Antibody Fv designs against ApaG

The target is the Co2+/Mg2+ efflux protein ApaG from Flavobacteriaceae: MVSKITRGIKIIVKVQYVKQSLHLNNLVNFFNYEISIENQGNDVVQLLRRYWLIKDSFNNDEVVEGDGVIGQKPIVNPNETFQYTSGSYIQGVIGSMQGYFTFVNFSTSQIFHVRIPLFNMSVPYIYN

The starting Fv, with its heavy chain (HC) and light chain (LC) each numbered sequentially: VH: QVQLVQSGAEVKKPGASVKVSCKASGYSLKYYSINWVRQAPGQGLEWMGDIFFNNGKTQYDKKFQGRVTMTRDTSISTAYMELSRLRSDDTAVYYCARREKREPYAPGDLVWGQGTTVTVSS VL: DIQMTQSPSFLSASVGDRVTITCRASQGIVNLLAWYQQKPEKAPKRLIYAASNLQSGVPSRFSGSGSGTEFTLTISSLQPEDFATYYCQQNFLGAWTFGQGTKLEIK

Predicted complex (target, then binder):
């Protein structure tokens, strides 16, 4: 579990290894991650876009961008938390994700970025 | 509003190839993949593969490997699916569908094209 | 690699009936399963994503449940517009696999 606060917005990430599976004749490792977005500020904010940098020990870095999260652009009032689950896969046994969310502040009309703390994706070894 | 507009119906003879286009209007496909799905008359839906629009990477279902080629032209926001060495059992409606790249839980703006009927007959 | 088996393939029901359709995956797909409705000569329409979440604009009489390998679509009270073919679809790793479909017809 990792967390980071940017401009009063706290991002918490919990990561869990799910399973290895076959994808286009390659074994990949699938991970779930749970994101909590806690508005500790005094203003209403809305999440507009996401940016991810995905690192995989077996592949080049990949950038993923898009509108919202899980098809939503959540409005987060002061002292509210918005939570969602998503996932990612890597071909290696070690990788990471990091990035930022783009928000708008309803009081100031400012667009700002909120950092998503780097989290590791590591396949748990049972025994060698 | 996002729409995917596909090219018109095609009639082909066995052994020929067909190339179906799928054009987005109203925005960039940079963050999306275009998936191709076909449906033979009276049959179910069959995924053929996809192409990641920004880098052109493809993945194909094994059934179509070696016969299908998916491409895109970023300057006109258009994806293409070409199926070669056509047989009568390739007669189907071919759909394109847009999905966000690497977001397994995203309900996303899943947008379907209207479908393109391809008939293969002698 | 992941195969989806749907049952039943055909279902005859009356307006007002409660209908259940099941879908089985050949391996665990977590909850990464969608349900689609397709009417003749139309593109499929997604009803349910991630096993249990209703797509925006879909009536609340539709519900989904399940995880792992077993999934269920339920229509609590059939309406005339619900007679269609229904497909489950896994999207666990971005390669789509559809079930064979369930045709729902008026009794």
């Amino acid at each position: 579990m990792v967390s980071k606060i940017t401009r009063g917005i706290k991002i918490i990430v919990k990561v869990q290894y799910v399973k290895q599976s076959l994808h286009l004749n390659n074994l990949v490792n699938f991970f779930n991650y749970e994101i909590s977005i806690e508005n500790q500020g005094n203003d209403v904010v809305q999440l507009l876009r996401r940016y991810w940098l995905i690192k995989d020990s077996f592949n080049n870095d990949e950038v993923v961008e898009g509108d919202g999260v899980i098809g939503q652009k959540p409005i987060v009032n002061p002292n509210e938390t918005f939570q969602y689950t998503s996932g990612s896969y890597i071909q290696g046994v070690i990788g990471s994700m990091q990035g930022y969310f783009t928000f708008v502040n309803f009081s100031t009309s400012q667009i700002f970025h909120v950092r998503i703390p780097l989290f590791n994706m590591s396949v748990p070894y049972i025994y060698n | 509003q996002v729409q995917l507009v596909q090219s018109g119906a095609e009639v082909k003879k066995p052994g020929a190839s067909v190339k179906v286009s799928c054009k987005a209007s109203g925005y960039s496909l940079k963050y999306y993949s275009i998936n191709w799905v076909r449906q033979a008359p009276g049959q179910g839906l069959e995924w053929m593969g996809d192409i990641f629009f920004n880098n052109g990477k493809t993945q194909y279902d094994k059934k179509f490997q070696g016969r299908v080629t998916m491409t895109r032209d970023t300057s006109i926001s258009t994806a293409y699916m070409e199926l070669s060495r056509l047989r009568s059992d390739d007669t189907a409606v071919y759909y394109c569908a847009r999905r966000e790249k690497r977001e397994p839980y995203a309900p996303g703006d899943l947008v379907w094209g209207q479908g393109t009927t391809v008939t293969v007959s002698s | 690699d992941i195969q989806m088996t749907q049952s039943p393939s055909f279902l005859s029901a009356s307006v007002g009936d409660r209908v259940t359709i099941t879908c089985r995956a050949s391996q665990g797909i977590v909850n990464l399963l969608a349900w689609y409705q397709q009417k003749p000569e139309k593109a499929p329409k997604r009803l349910i994503y991630a096993a249990s979440n209703l797509q925006s604009g879909v009536p609340s009489r539709f519900s989904g449940s399940g995880s792992g390998t077993e999934f269920t679509l339920t229509i609590s009270s059939l309406q005339p517009e619900d007679f269609a073919t229904y497909y489950c679809q896994q999207n666990f790793l971005g390669a789509w696999t559809f079930g064979q479909g369930t045709k729902l017809e008026i009794k």

All structures and changes in binding described here are computed predictions, unconfirmed by measurement.

1. Can HC E100→R with HC A106→D be regarded as beneficial for engaging the target? Yes, the pair is predicted to be highly beneficial relative to the starting Fv. In CDR-H3, HC E100 forms a salt bridge with target R50, while HC A106 only grazes target I70. After the edits, HC D106 takes over the bridge and hydrogen-bonds to the backbone of target I70. HC R100 lies against target E65 and G66 and bonds to the E65 backbone, although it brings a like charge near target R50. Moving the acid probably helps by letting both positions grip the target, even though HC K101 loses its bridge to target E62, but neither edit can be credited separately. Both are carried forward, and this design becomes the reference, the best so far.

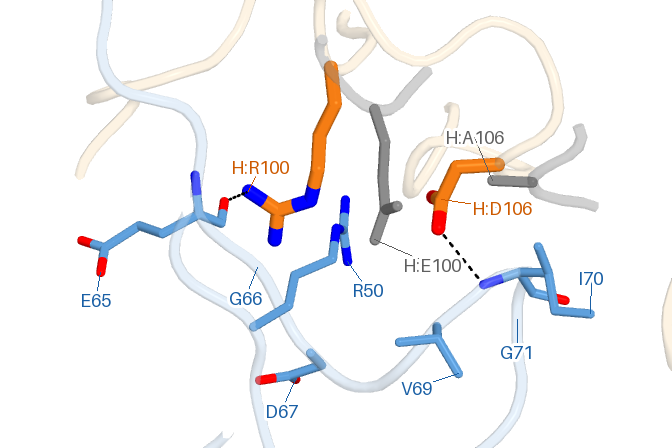
HC E100→R and HC A106→D beside target R50, E65, G66 and I70, with old side chains in gray, new ones in orange and target residues in blue. The close-ups each come from a single predicted structure, whose polar contacts are dashed; only those that persist from model to model count as bonds in the text.

2. Does HC Y31→L with HC E103→D make a better, worse or equivalent binder? A far worse binder than the reference, by prediction. In CDR-H1, HC Y31 rests on target V63 and E65, whereas leucine reaches only V63. In CDR-H3, aspartate at HC 103 keeps the salt bridge to target R50 and the contact with target V64, but loses the hydrogen bond to target W52. The shorter acid may be unable to reach both polar partners, though the loss could come from either edit.

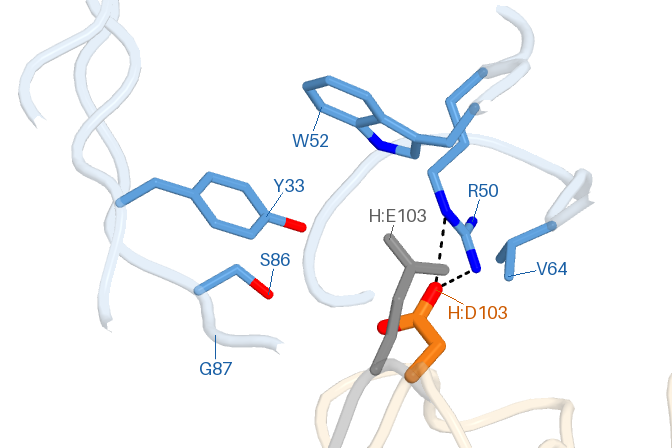
HC E103→D among target R50, W52 and V64.

3. How would you characterise the outcome of HC R102→W with HC E103→R? Predicted binding is impaired. In the reference, HC R102 of CDR-H3 lies along target I54, E62 and Y89 and forms a salt bridge with E62. With the edits the pose shifts: tryptophan settles against target V28, Y89 and Q91, while the new HC R103 takes over target I54 and E62. This substitute bridge apparently does not make up for the rearrangement, which includes losing the links from HC E103 to target R50 and W52.

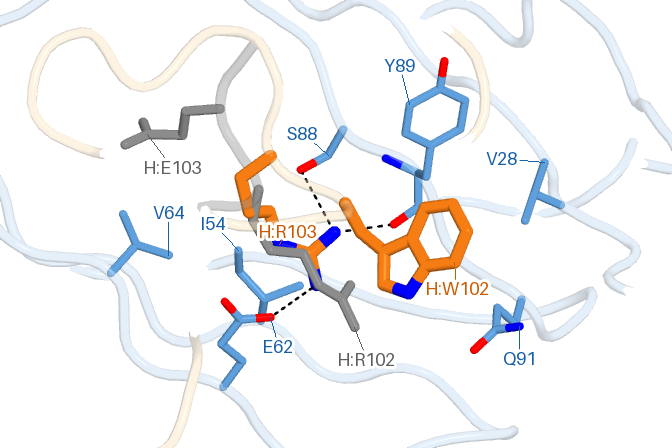
HC R102→W and HC E103→R with target V28, I54, E62, Y89 and Q91.

4. Which label fits HC Y105→F: beneficial, detrimental or neutral? Detrimental, with a large predicted loss. This CDR-H3 tyrosine covers target F30, N32, S86 and G87 and hydrogen-bonds to N32. Phenylalanine retains the other contacts but no longer engages target N32. Because only a hydroxyl is removed, that group and its hydrogen bond are likely to matter a great deal.

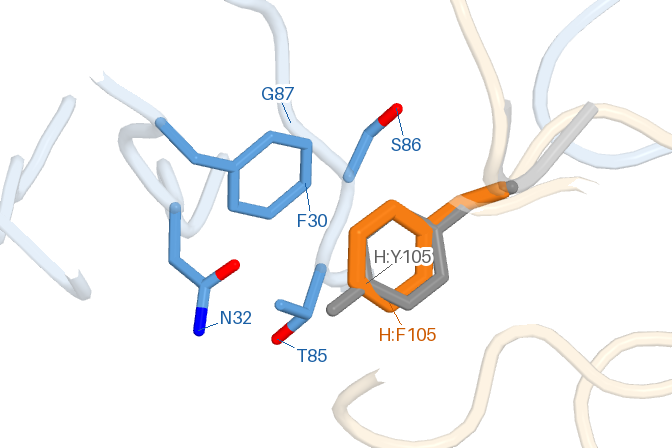
HC Y105→F near target F30, N32, S86 and G87.

5. What is the net effect when the reference receives HC Y31→N and HC Y105→S? A large net loss in computed binding. Small polar side chains replace the rings that meet target V63 and E65 (HC Y31) and the patch around target F30 and N32 (HC Y105). The complex cannot be modelled reliably, so there are no new contacts to interpret, and lost aromatic surface is only a plausible explanation.

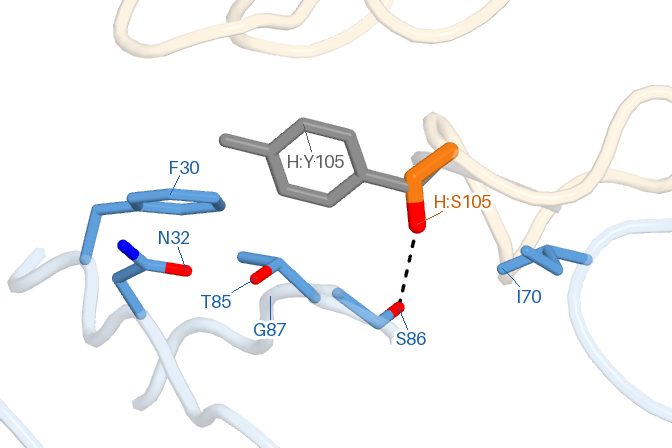
HC Y105→S with target F30, N32, S86 and G87.

6. Can HC R102→H with HC E103→Y be considered beneficial? No, it is predicted to be strongly detrimental. Histidine stays against target E62 and Y89, and tyrosine meets target I54 and V64, but the salt bridges these positions made to target E62 and R50 disappear, as does the bond to target W52. New contacts from HC Y31, N54 and N55 around target N60 and D61 seem a poor exchange for that charge pairing.

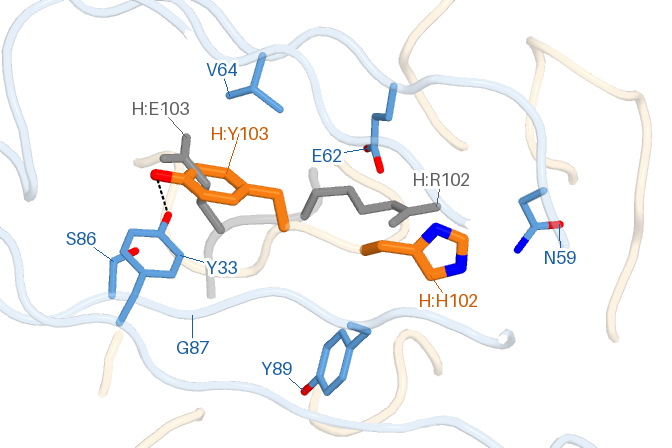
HC R102→H and HC E103→Y near target E62, V64 and Y89.

7. Is the design with HC Q59→L and LC L32→R a better, worse or equivalent binder? It is expected to be a much worse binder. In CDR-H2, leucine at HC 59 preserves the contact with target L24 but cannot make glutamine's hydrogen bond to target H23. In CDR-L1, LC L32 sits against target F30, which arginine only skims. One edit removes a polar bond and the other puts a charge at a hydrophobic contact, so either or both may be responsible.

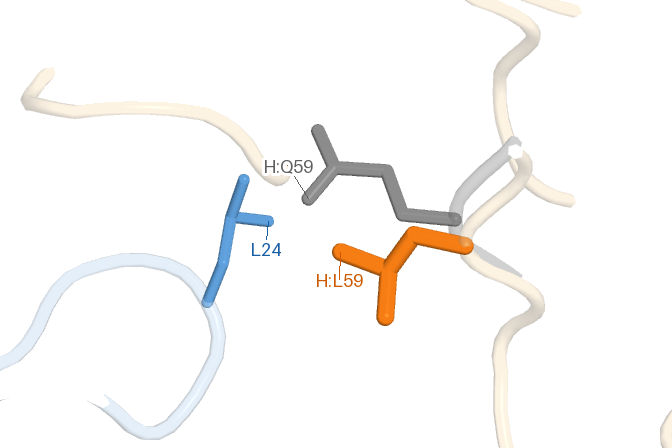
HC Q59→L beside target L24, with the old binder laid onto the new pose.

8. How is binding affected by HC P104→A with HC P107→N? It is severely impaired in the prediction. These CDR-H3 prolines touch target F30 (HC P104) and target I70 and G71 (HC P107). Alanine keeps its hold on target F30 and adds a backbone hydrogen bond to target G87, but asparagine finds no lasting partner, and HC Y105 slips off target F30. Proline restricts the backbone, so a looser loop may add to the cost of the lost contacts. The edits' separate shares are unknown.

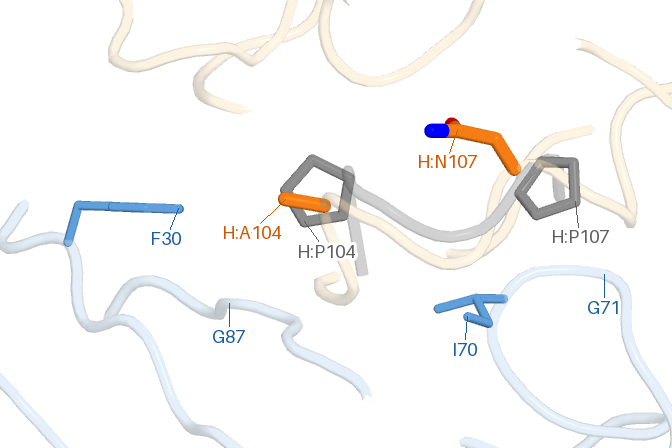
HC P104→A and HC P107→N with target F30, I70, G71 and G87.

9. Is HC F52→N best labelled beneficial, detrimental or neutral? Beneficial, with a large predicted gain. The CDR-H2 phenylalanine merely brushes target E62 and V63. Asparagine hydrogen-bonds to target E62, and HC R102 gains contact with target V64. A small amide that donates a hydrogen bond probably suits the neighbouring carboxylate better than a bulky nonpolar ring. The edit is carried forward, making this design the reference.

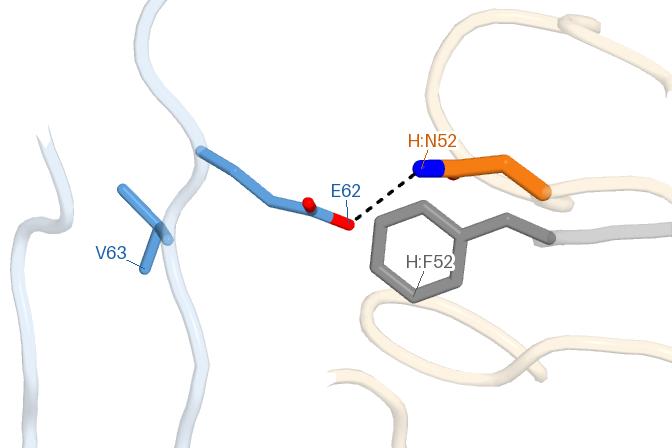
HC F52→N next to target E62 and V63.

10. What is the net effect of introducing HC R102→E into the reference? A large net loss in predicted binding. Arginine stretches across target I54, E62, V64 and Y89, pairing with E62 and making hydrogen bonds with S88 and the Y89 backbone. Glutamate retains only the contact with target V64. The reversed charge is probably repelled by target E62, and the shorter side chain covers less surface.

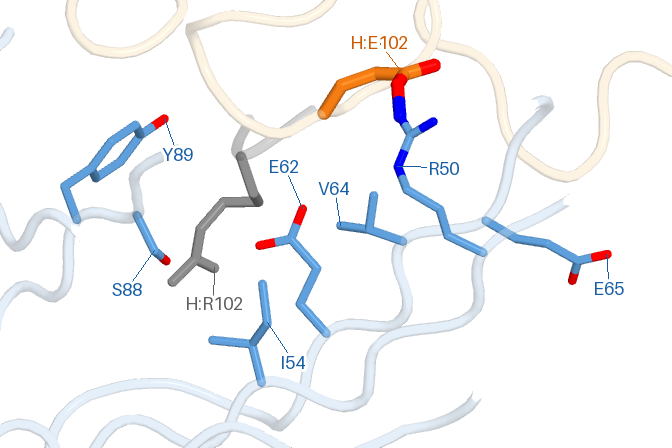
HC R102→E among target I54, E62, V64, S88 and Y89.

11. Can LC L93→F be regarded as helping to engage the target? No, it is predicted to be detrimental. In CDR-L3, leucine nestles against target H23, V28 and Y89. Phenylalanine keeps the backbone hydrogen bond to target H23 and still meets H23 and V28, but exchanges target Y89 for target S21. Trading an aromatic neighbour for a small polar one may give a poorer hydrophobic fit.

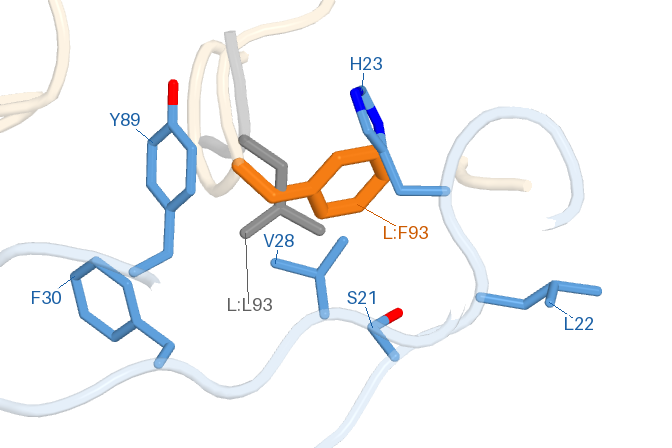
LC L93→F with target S21, H23, V28 and Y89.

12. Do HC E103→W and LC Q27→N give a better, worse or equivalent binder? A far worse binder, as computed. In the reference, HC E103 engages target R50 and W52, and LC Q27 of CDR-L1 hydrogen-bonds to target S21. Tryptophan cannot form a salt bridge, and asparagine has less reach than glutamine. These remain chemical guesses, because no trustworthy placement on the target emerges.

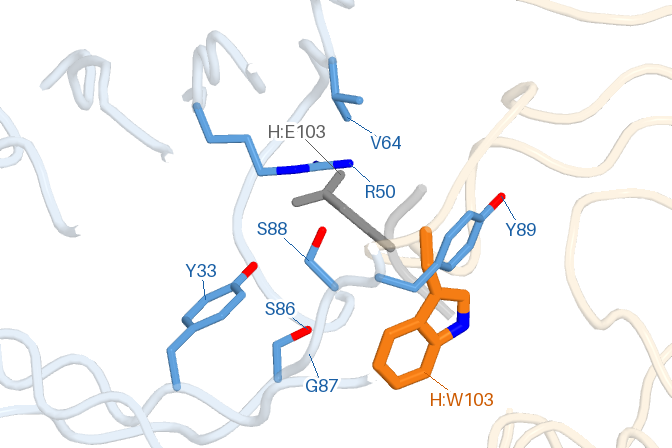
HC E103→W near target Y33, R50 and V64.

13. How would you describe the outcome of HC R102→D with LC V30→M? Modelled binding is greatly impaired. HC R102 pairs with target E62 in the reference, while LC V30 of CDR-L1 makes only glancing contact with target V18 and F30. The new pose is too uncertain to explain the result. An unfavourable acid at HC 102 would agree with design 10, but the methionine may also contribute.

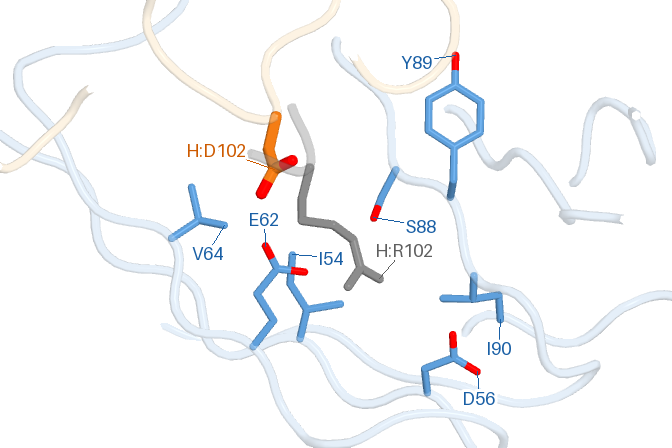
HC R102→D with target I54, D56, E62 and Y89.

14. Which describes LC G94→T: beneficial, detrimental or neutral? Detrimental, according to the prediction. The CDR-L3 glycine hardly meets target H23 and Y89, whereas threonine hydrogen-bonds to the first and leans on the second. Those gains do not explain the outcome. Neighbouring LC L93 loses contact with target V28, so perhaps the branched side chain disturbs a loop shape that glycine allows.

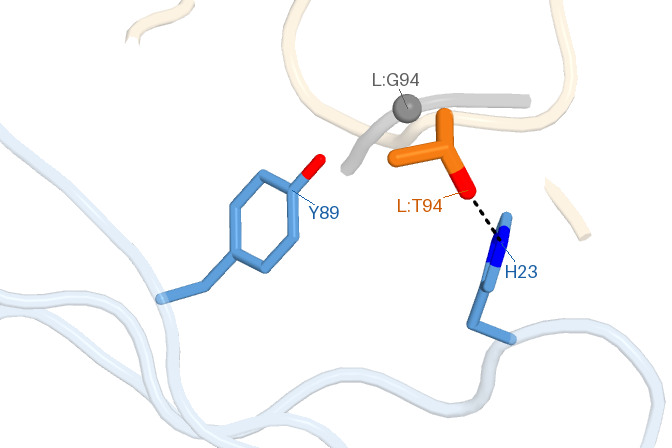
LC G94→T beside target H23 and Y89.

Design 9 is the best overall. It carries HC F52→N, HC E100→R and HC A106→D, and is predicted to bind far better than the starting Fv, with a confidently modelled interface.

Its sequence is: VH: QVQLVQSGAEVKKPGASVKVSCKASGYSLKYYSINWVRQAPGQGLEWMGDINFNNGKTQYDKKFQGRVTMTRDTSISTAYMELSRLRSDDTAVYYCARRRKREPYDPGDLVWGQGTTVTVSS VL: DIQMTQSPSFLSASVGDRVTITCRASQGIVNLLAWYQQKPEKAPKRLIYAASNLQSGVPSRFSGSGSGTEFTLTISSLQPEDFATYYCQQNFLGAWTFGQGTKLEIK

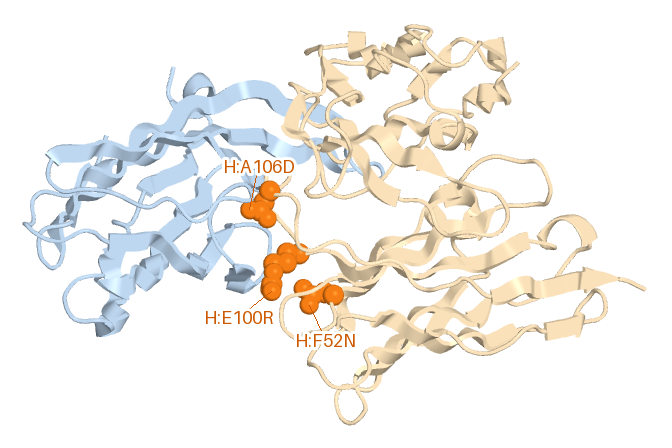
The whole final complex, with the target in pale blue, the binder in pale orange and side chains that differ from the start as orange spheres.

Against ApaG, the predictions favour a CDR-H3 that matches the charges on the target's strands: arginine at HC 102 for target E62, and glutamate at HC 103 for target R50 and W52. They favour arginine at HC 100 together with aspartate at HC 106, which also pairs with target R50. Single edits support tyrosine at HC 105, with its hydroxyl for target N32, and a small polar asparagine at HC 52 for target E62. In CDR-L3, they prefer leucine to phenylalanine at LC 93 and glycine to threonine at LC 94.

Paired edits give less direct support for keeping aromatic HC Y31 by target V63 and E65, polar HC Q59 by target H23, hydrophobic LC L32 on target F30, and the prolines at HC 104 and 107. The predictions argue against an acid at HC 102, against exchanging the charged residues at HC 102 and 103 for rings, and against assuming that a conservative edit is harmless or that an added contact improves predicted binding.